Interviewer: The target is Neck protein, or possibly one domain of it: MAENTIWLDWLNQAKTTGNLLLKTDPNNAGAVELLKIEQSGAAYFFDQFTRSWTPLLSLNDPVNAKYEEYPKKEVVVGTFVKIPSNLEAVYEVTEVNKEGEYVVFVHLKRLSKTKPEEVSVMYNMIPLLIEVEKAEADRILRDELWESIGRHYDEENKAALYTSGDIILHKTQGMGELLDNFNVTTDGVTAPFNQADNIIKIEDVAKLVTPATDRFDKKLSELENK

The starting minibinder is: MIKFEEIKNLEDAKEILNEIEEEDIEEELDELSIEELEELLEMFESYNKKGGFSVLSKKAFENSFEVVRLLRKKLKERR

Folding the sequences together gives this model.
């Protein structure tokens, strides 16, 4: 008796509070219905294809389903998220669609100039979105900018990859500009320095003084203002 | 690009939704018999019920709306 009435208790709670319900198939966690029960007793499900509430004609296997309150997860335009199914991509939230306080679906834009992507995420994935701090999003954009000019940022060593046009401080030879043509030998990596005939070992560079990209950052900013 | 009658699984459904142009949807659906339209609608509704459409490209998301809207409309008209 009590086991057969648990689902009715959930519907009654939603009716009296106005909260939305998630009804999950216990054998398929992806099979989730979003339910709204009005105080009159009228019941609706959210139809993804119409993006609207459709009268609920019947519940499939209500006794065996899992019920829970749909969370009031905060999703804000201009913030950043990951989707669990693709953790290598970070997205900016570009649109949020709500029912009252509840976020029901969102539109996302991937933070990438080389792999542009726009996706839409429905209610059954929204509670699983992973918040990304702005600092991480900024690092992703920074790394992509560095990659676009043939560089890699070494996060572990807090150092940029050296490349042509960099001004560096050599441990014994002073300041100078790195030129093209890196060589790898058993004794390490070497590069032309200042002039074509002056060859140094990269291990003897004390620090990066002026990255060649300083002019690139200015140029990129000018293009973005077009 | 695969055609609507060639869809065998969820991945095929997502592929055509992501690739088809909006202006071609109705023309492609008009080539199908009433039985094929019924099977297609049931297939899309089944995939959706199983959570298969919880994340879509924006193009596929918009096309899924138009495809299902047209399927329901054409089936209502042909009865």
């Amino acid at each position: 008796m009590a086991e057969n009435t648990i689902w009715l208790d959930w519907l009654n709670q939603a009716k009296t509070t106005g909260n939305l319900l998630l009804k999950t198939d216990p054998n398929n966690a992806g099979a989730v219905e979003l339910l709204k029960i009005e105080q009159s007793g009228a019941a609706y499900f959210f139809d993804q294809f119409t993006r609207s509430w459709t009268p609920l004609l019947s519940l499939n296997d209500p006794v065996n389903a899992k019920y829970e309150e749909y969370p009031k997860k905060e999703v804000v335009v201009g913030t950043f998220v990951k989707i669990p199914s693709n953790l290598e991509a970070v997205y900016e939230v570009t649109e949020v669609n709500k029912e009252g306080e509840y976020v029901v679906f969102v539109h996302l834009k991937r933070l990438s100039k080389t792999k542009p992507e726009e996706v839409s995420v429905m209610y059954n994935m929204i509670p699983l979105l992973i918040e990304v701090e702005k600092a991480e999003a900024d690092r992703i954009l920074r790394d992509e900018l560095w990659e676009s000019i043939g560089r890699h940022y070494d996060e572990e060593n807090k150092a940029a990859l050296y490349t042509s046009g960099d001004i560096i401080l050599h441990k014994t030879q002073g300041m100078g500009e790195l030129l093209d043509n890196f060589n790898v030998t058993t004794d390490g990596v070497t590069a032309p320095f200042n002039q074509a005939d002056n060859i140094i070992k990269i291990e003897d560079v004390a620090k990066l003084v002026t990255p060649a990209t300083d002019r690139f950052d200015k140029k990129l900013s000018e293009l973005e203002n077009k | 690009m695969i055609k609507f009658e060639e869809i065998k699984n969820l991945e095929d459904a997502k592929e055509i939704l992501n690739e088809i142009e909006e202006e071609d949807i109705e023309e492609e659906l008009d080539e199908l018999s009433i039985e094929e339209l019924e099977e297609l609608l049931e297939m899309f509704e089944s995939y959706n019920k199983k959570g298969g459409f919880s994340v879509l490209s924006k193009k596929a998301f918009e096309n899924s709306f138009e495809v299902v809207r047209l399927l329901r409309k054409k089936l209502k008209e042909r009865r």

Designer: All structures and binding effects here are computed predictions, not measurements.

Interviewer: With leucine in place of the binder's Phe53 and tryptophan in place of Val55, would it hold the target more firmly?

Designer: No, far less firmly, by prediction. Originally, loop residue Phe53 rests against target Phe49 and makes a backbone hydrogen bond to Gln48, while strand residue Val55 nestles among target Ile83, Val121 and Met125. The variant has no reliable placement. Tryptophan may overfill that hydrophobic patch, but either edit could be responsible.

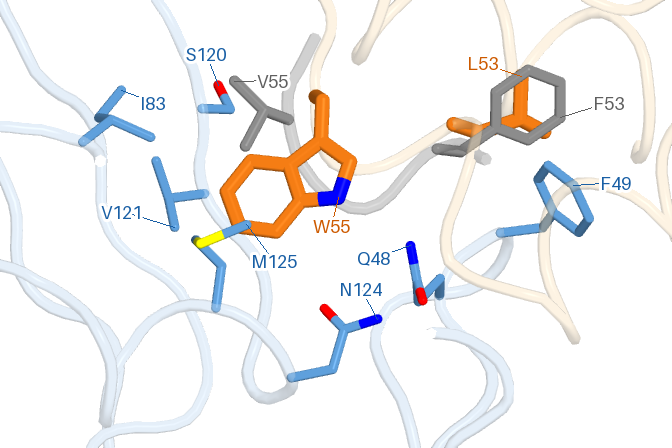
Leu53 and Trp55 overlaid on the baseline pose near target Phe49, Ile83 and Val121, with old side chains gray, new ones orange and target residues blue. Only one of the repeated predictions is pictured each time, with dashes for its possible hydrogen bonds; the text follows the consensus of the predictions, so the two can differ.

Interviewer: With alanine in place of Asn48, glutamine in place of Phe53 and arginine in place of Lys58, is binding tightened or loosened?

Designer: Greatly loosened, the prediction suggests. In the baseline, helical Asn48 touches target Gln48 and Phe49, and Lys58, in the final helix, forms a salt bridge with target Glu118. No dependable pose emerges. Losing the Phe53 ring is a plausible cause, though untested alone.

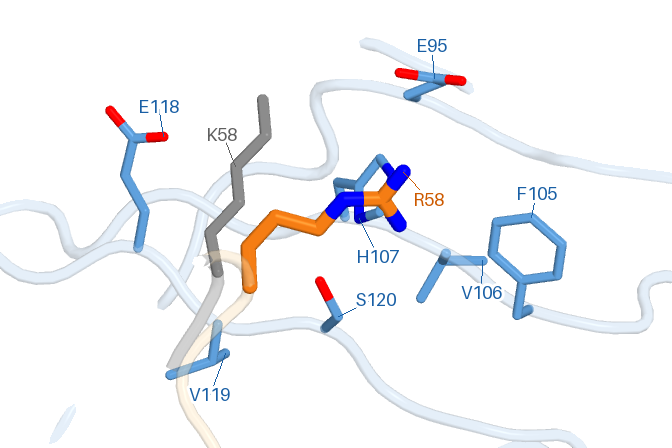
Arg58 overlaid on the baseline pose near target Glu95, His107 and Glu118.

Interviewer: Claim: glutamate in place of Lys49 and alanine in place of Glu62 make a better binder. Agree or disagree?

Designer: Disagree; predicted binding is worse. Binder position 49 only grazes target Ala31 and Val32, before and after. Alanine loses Glu62's salt bridge to target Arg51, and Phe53's backbone bond disappears too. The lost charge pairing may contribute.

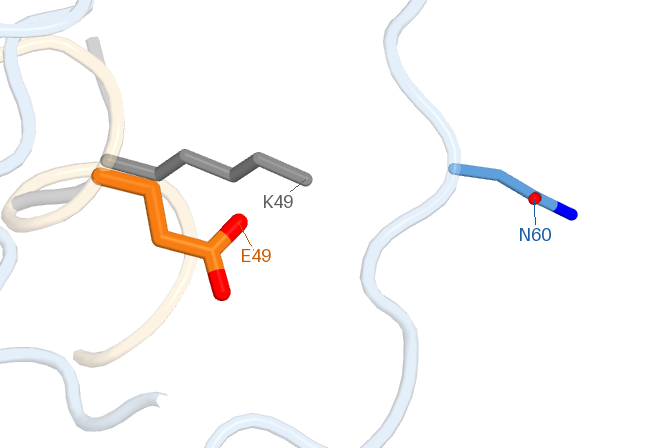
Glu49 in place of Lys49, with target Asn60.

Interviewer: Would tyrosine in place of Phe53 and lysine in place of Glu62 give a firmer hold?

Designer: No, a much weaker one in the model. Tyrosine still meets target Phe49 but lacks the backbone bond to Gln48. Lys62 puts a positive charge beside target Arg51, so repulsion may replace the salt bridge.

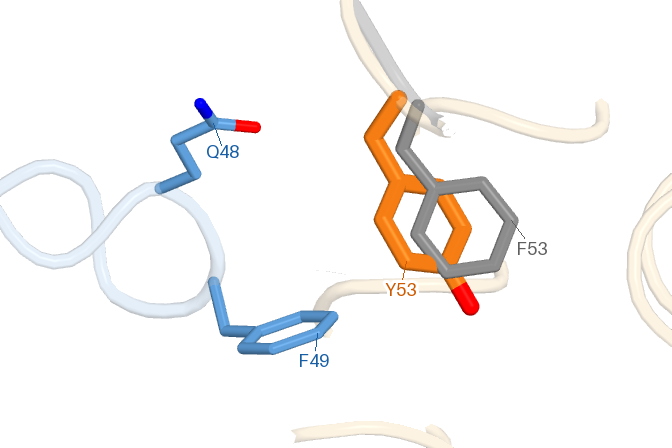
Tyr53 in place of Phe53, beside target Gln48 and Phe49.

Interviewer: Do proline in place of Gly51, glycine in place of Ser54 and arginine in place of Lys58 tighten or loosen binding?

Designer: They are predicted to tighten it, and this variant becomes the baseline. In the binder's loop, Pro51 trades a backbone bond for packing against target Gly30, while Gly54 keeps the backbone bond to target Met122. Arg58 gives up the salt bridge to target Glu118 but retains its backbone bond and reaches His107. Binder Lys49 now lies against target Ala31 and Glu33 and hydrogen-bonds to Val32's backbone. The loop may sit better, but the credit cannot be divided.

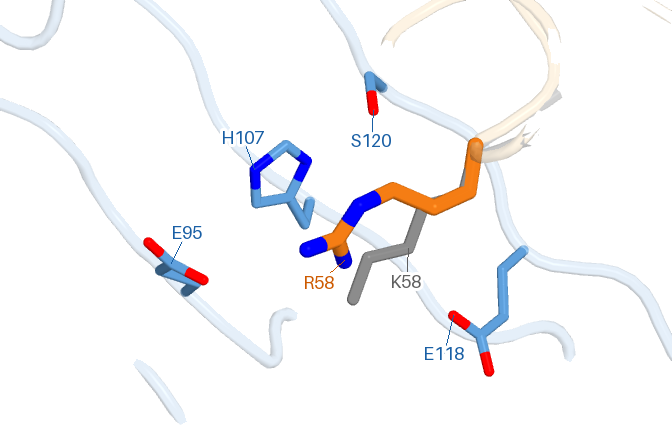
Arg58 in place of Lys58, among target Glu95, His107, Glu118 and Ser120.

Interviewer: Claim: alanine in place of Asn48 and isoleucine in place of Lys74 improve on that. Your view?

Designer: Agreed, computed binding is better, and both edits carry forward. Alanine stays against target Phe49 but sheds asparagine's hydrogen bonds to Gln48. Binder position 74 has no lasting target contact either way. The contacts don't explain the gain, although alanine generally suits a helix better than asparagine.

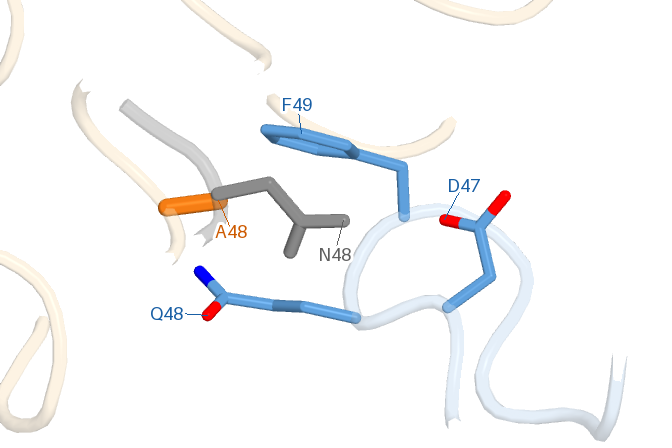
Ala48 in place of Asn48, near target Asp47, Gln48 and Phe49.

Interviewer: Would the grip be firmer with lysine in place of Phe53 and leucine in place of both Phe61 and Phe65?

Designer: No, it is predicted to be far weaker. Baseline Phe53 and Phe65 contact target Phe49, while helical Phe61 lies against target Arg51, Phe105, His107, Ser120 and Met122. The variant finds no convincing position, perhaps because smaller or charged side chains cannot replace those broad rings.

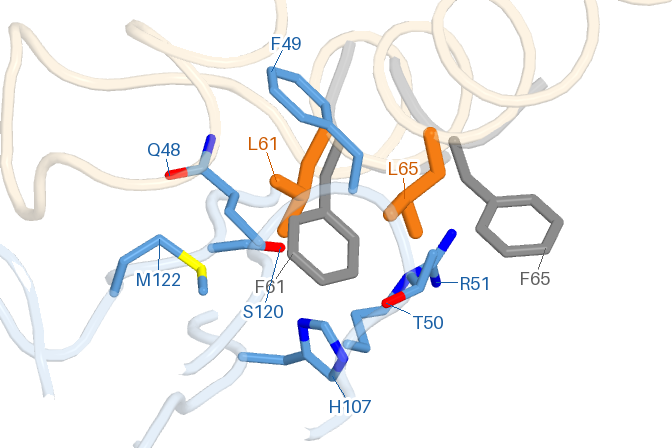
Leu61 and Leu65 overlaid on the baseline pose near target Phe49, Arg51, His107 and Met122.

Interviewer: With phenylalanine in place of Gly54 and lysine in place of Arg58, is binding tighter or looser?

Designer: Much looser, as modelled. Phe54 keeps its backbone bond and adds contact with target Val32, Met122, Tyr123 and Asn124. However, binder Lys50 loses hydrogen bonds to target Asn28 and Asn124, so the ring may displace the loop. Lys58 regains the salt bridge to target Glu118 but loses His107.

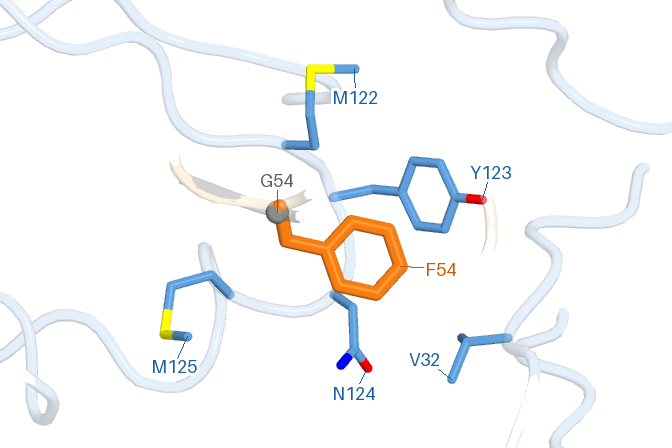
Phe54 in place of Gly54, beside target Val32, Met122, Tyr123 and Asn124.

Interviewer: Claim: asparagine in place of Ser57, isoleucine in place of Arg58 and methionine in place of Phe65 bind better. Agree?

Designer: Disagree; the prediction is far worse, with no trustworthy bound arrangement. Strand residue Ser57 only brushes target Glu118 and Val119. Isoleucine lacks arginine's reach and charge beside target His107 and Glu118, and methionine removes a ring from beside target Phe49. Any of these edits could matter.

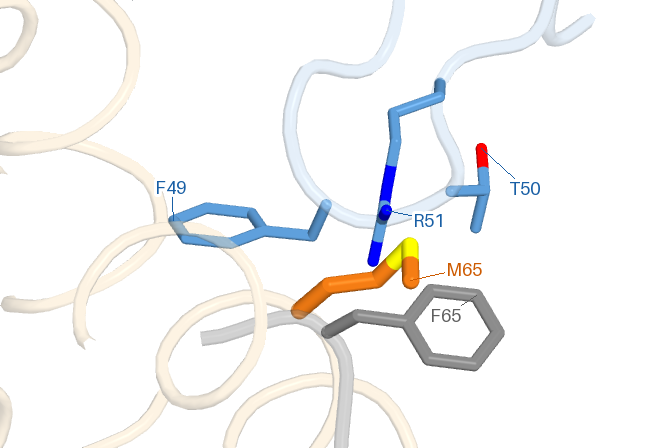
Met65 overlaid on the baseline pose near target Phe49, Thr50 and Arg51.

Interviewer: Would methionine in place of Gly54 and tryptophan in place of Ser64 hold on more firmly?

Designer: No, less firmly, according to the model. Met54 adds contact with target Tyr123 and Asn124, and helical Trp64 extends beyond target Phe49 to Gln48 and Met122. Yet binder Lys50 again loses its backbone bond to Asn124, and Phe53 leaves target Phe49. Added bulk seems to disturb existing contacts.

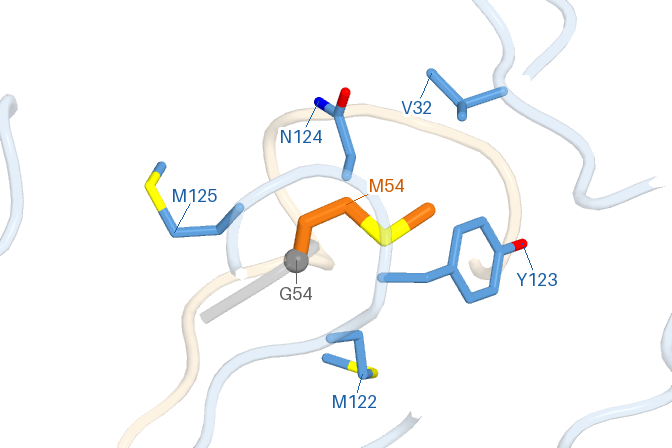
Met54 in place of Gly54, near target Met122, Tyr123 and Asn124.

Interviewer: With leucine in place of both Phe44 and Ser64, is binding tightened or loosened?

Designer: Tightened, by prediction, making this the baseline. Helical Phe44 only skims target Phe49, and Leu44 makes no consistent contact. Leu64 meets that ring as serine does, but offers a hydrophobic surface that plausibly suits it better. Binder Lys49 gains a backbone bond to target Asn124 and Val55 reaches Val119, although Phe53 leaves Phe49. Neither edit is tested alone.

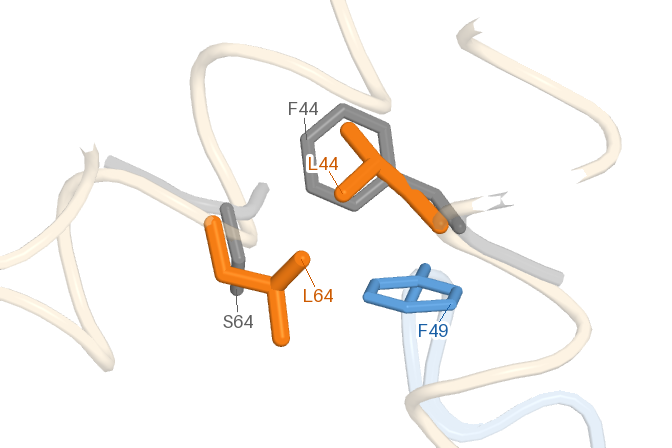
Leu44 and Leu64 in place of Phe44 and Ser64, with target Phe49.

Interviewer: Claim: leucine in place of Phe65 and tyrosine in place of Val68 make a stronger binder. Agree or disagree?

Designer: Disagree; expected binding is far weaker. Baseline Phe65 spans target Gln48, Phe49 and Phe105, whereas leucine reaches only Phe49. Tyr68, in the same helix, gains no partner beyond valine's contact with Phe49. Binder Phe61 also loses target His107, and Arg58 switches its salt bridge from target Glu95 to Glu118, suggesting the helix shifts.

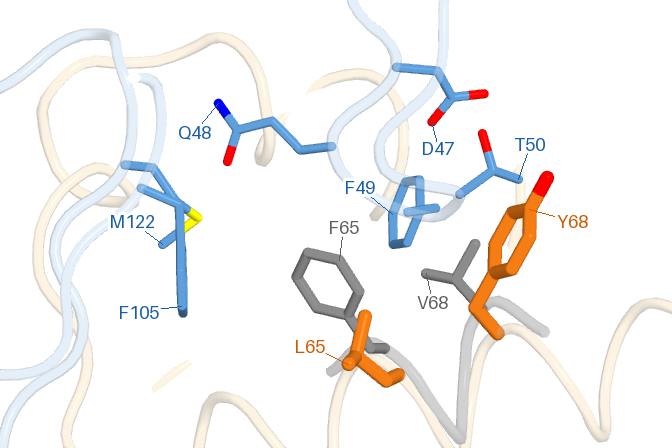
Leu65 and Tyr68 in place of Phe65 and Val68, near target Gln48, Phe49 and Phe105.

Interviewer: Would phenylalanine in place of Ala48, aspartate in place of Lys49 and methionine in place of Leu56 strengthen the hold?

Designer: No, they are predicted to weaken it greatly. Phe48 keeps alanine's contacts, and Met56 preserves the strand's backbone bond to target Ser120. Asp49 loses lysine's salt bridge to target Glu33 and its backbone bond to Asn124. An acid near Glu33 is a likely liability.

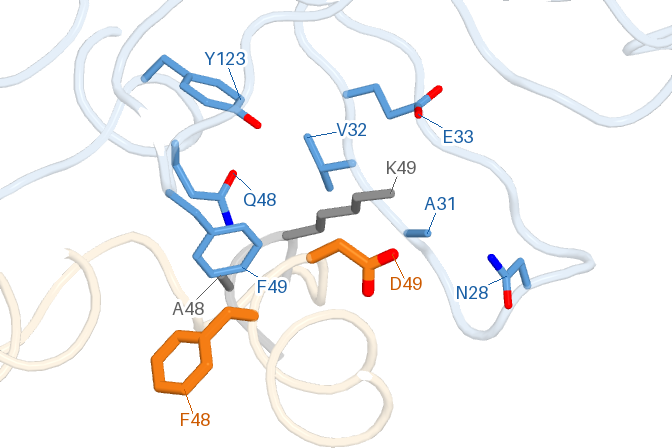
Phe48 and Asp49 in place of Ala48 and Lys49, near target Val32, Glu33 and Phe49.

Interviewer: With glutamine in place of Pro51, asparagine in place of Arg58 and tryptophan in place of Val68, tighter or looser?

Designer: Far looser in the prediction, which yields no reliable pose. Baseline Pro51 hardly contacts the target but may stiffen the loop. Asparagine cannot reproduce Arg58's salt bridge to target Glu95, and tryptophan may crowd target Phe49. Their effects cannot be separated.

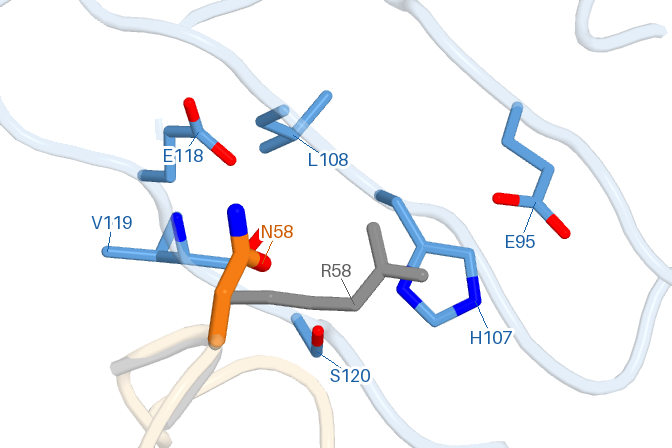
Asn58 overlaid on the baseline pose near target Glu95, His107 and Glu118.

Interviewer: Claim: phenylalanine in place of Gly54 and tryptophan in place of Arg72 improve binding. Agree?

Designer: Disagree; computed binding is far worse, and the placement is uncertain. Helical Arg72 pairs with target Asp47 and rests against Phe49, and tryptophan cannot supply that charge. Phe54 may again crowd the loop.

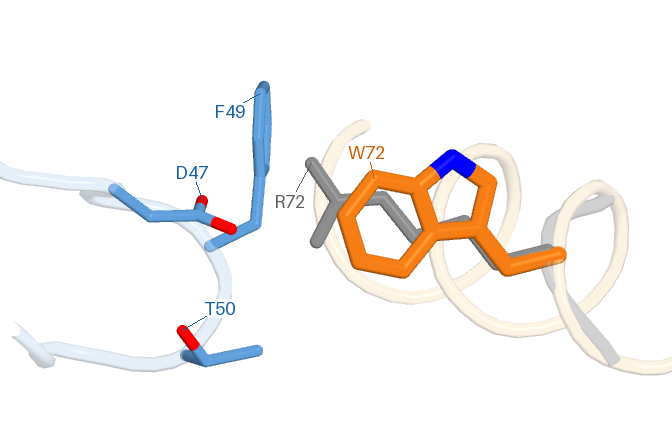
Trp72 overlaid on the baseline pose near target Asp47, Phe49 and Thr50.

Interviewer: Which design is best overall?

Designer: The baseline carrying Leu44, Ala48, Pro51, Gly54, Arg58, Leu64 and Ile74. It is predicted to bind far better than the start, with a confidently modelled interface: MIKFEEIKNLEDAKEILNEIEEEDIEEELDELSIEELEELLEMLESYAKKPGFGVLSRKAFENLFEVVRLLRKILKERR

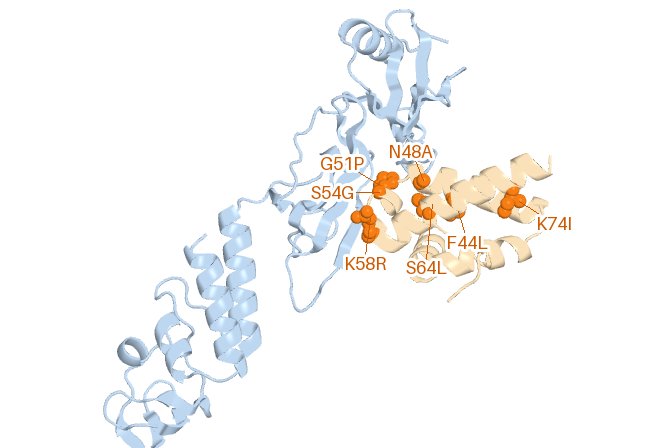
The final complex, with the target pale blue, the binder pale orange and changed side chains as orange spheres.

Interviewer: What does this target want from a binder?

Designer: The predictions favor backbone pairing from binder Gly54, Leu56 and Arg58 to target Met122, Ser120 and Glu118, with compact Val55 filling the neighboring hydrophobic patch. They favor aromatic Phe61 and Phe65 against target Phe105, with Phe65, Ala48, Leu64 and Val68 surrounding target Phe49. Positive side chains at binder positions 49, 58 and 72 suit target Glu33, Glu95 and Asp47, while binder Lys50 holds the loop to target Asn124.

They disfavor bulk at binder positions 54, 55 and 68, acids at 49, and replacing Phe53, Glu62, the helix's contacting rings or the arginines at 58 and 72. Since every variant combines edits, these preferences remain inferences.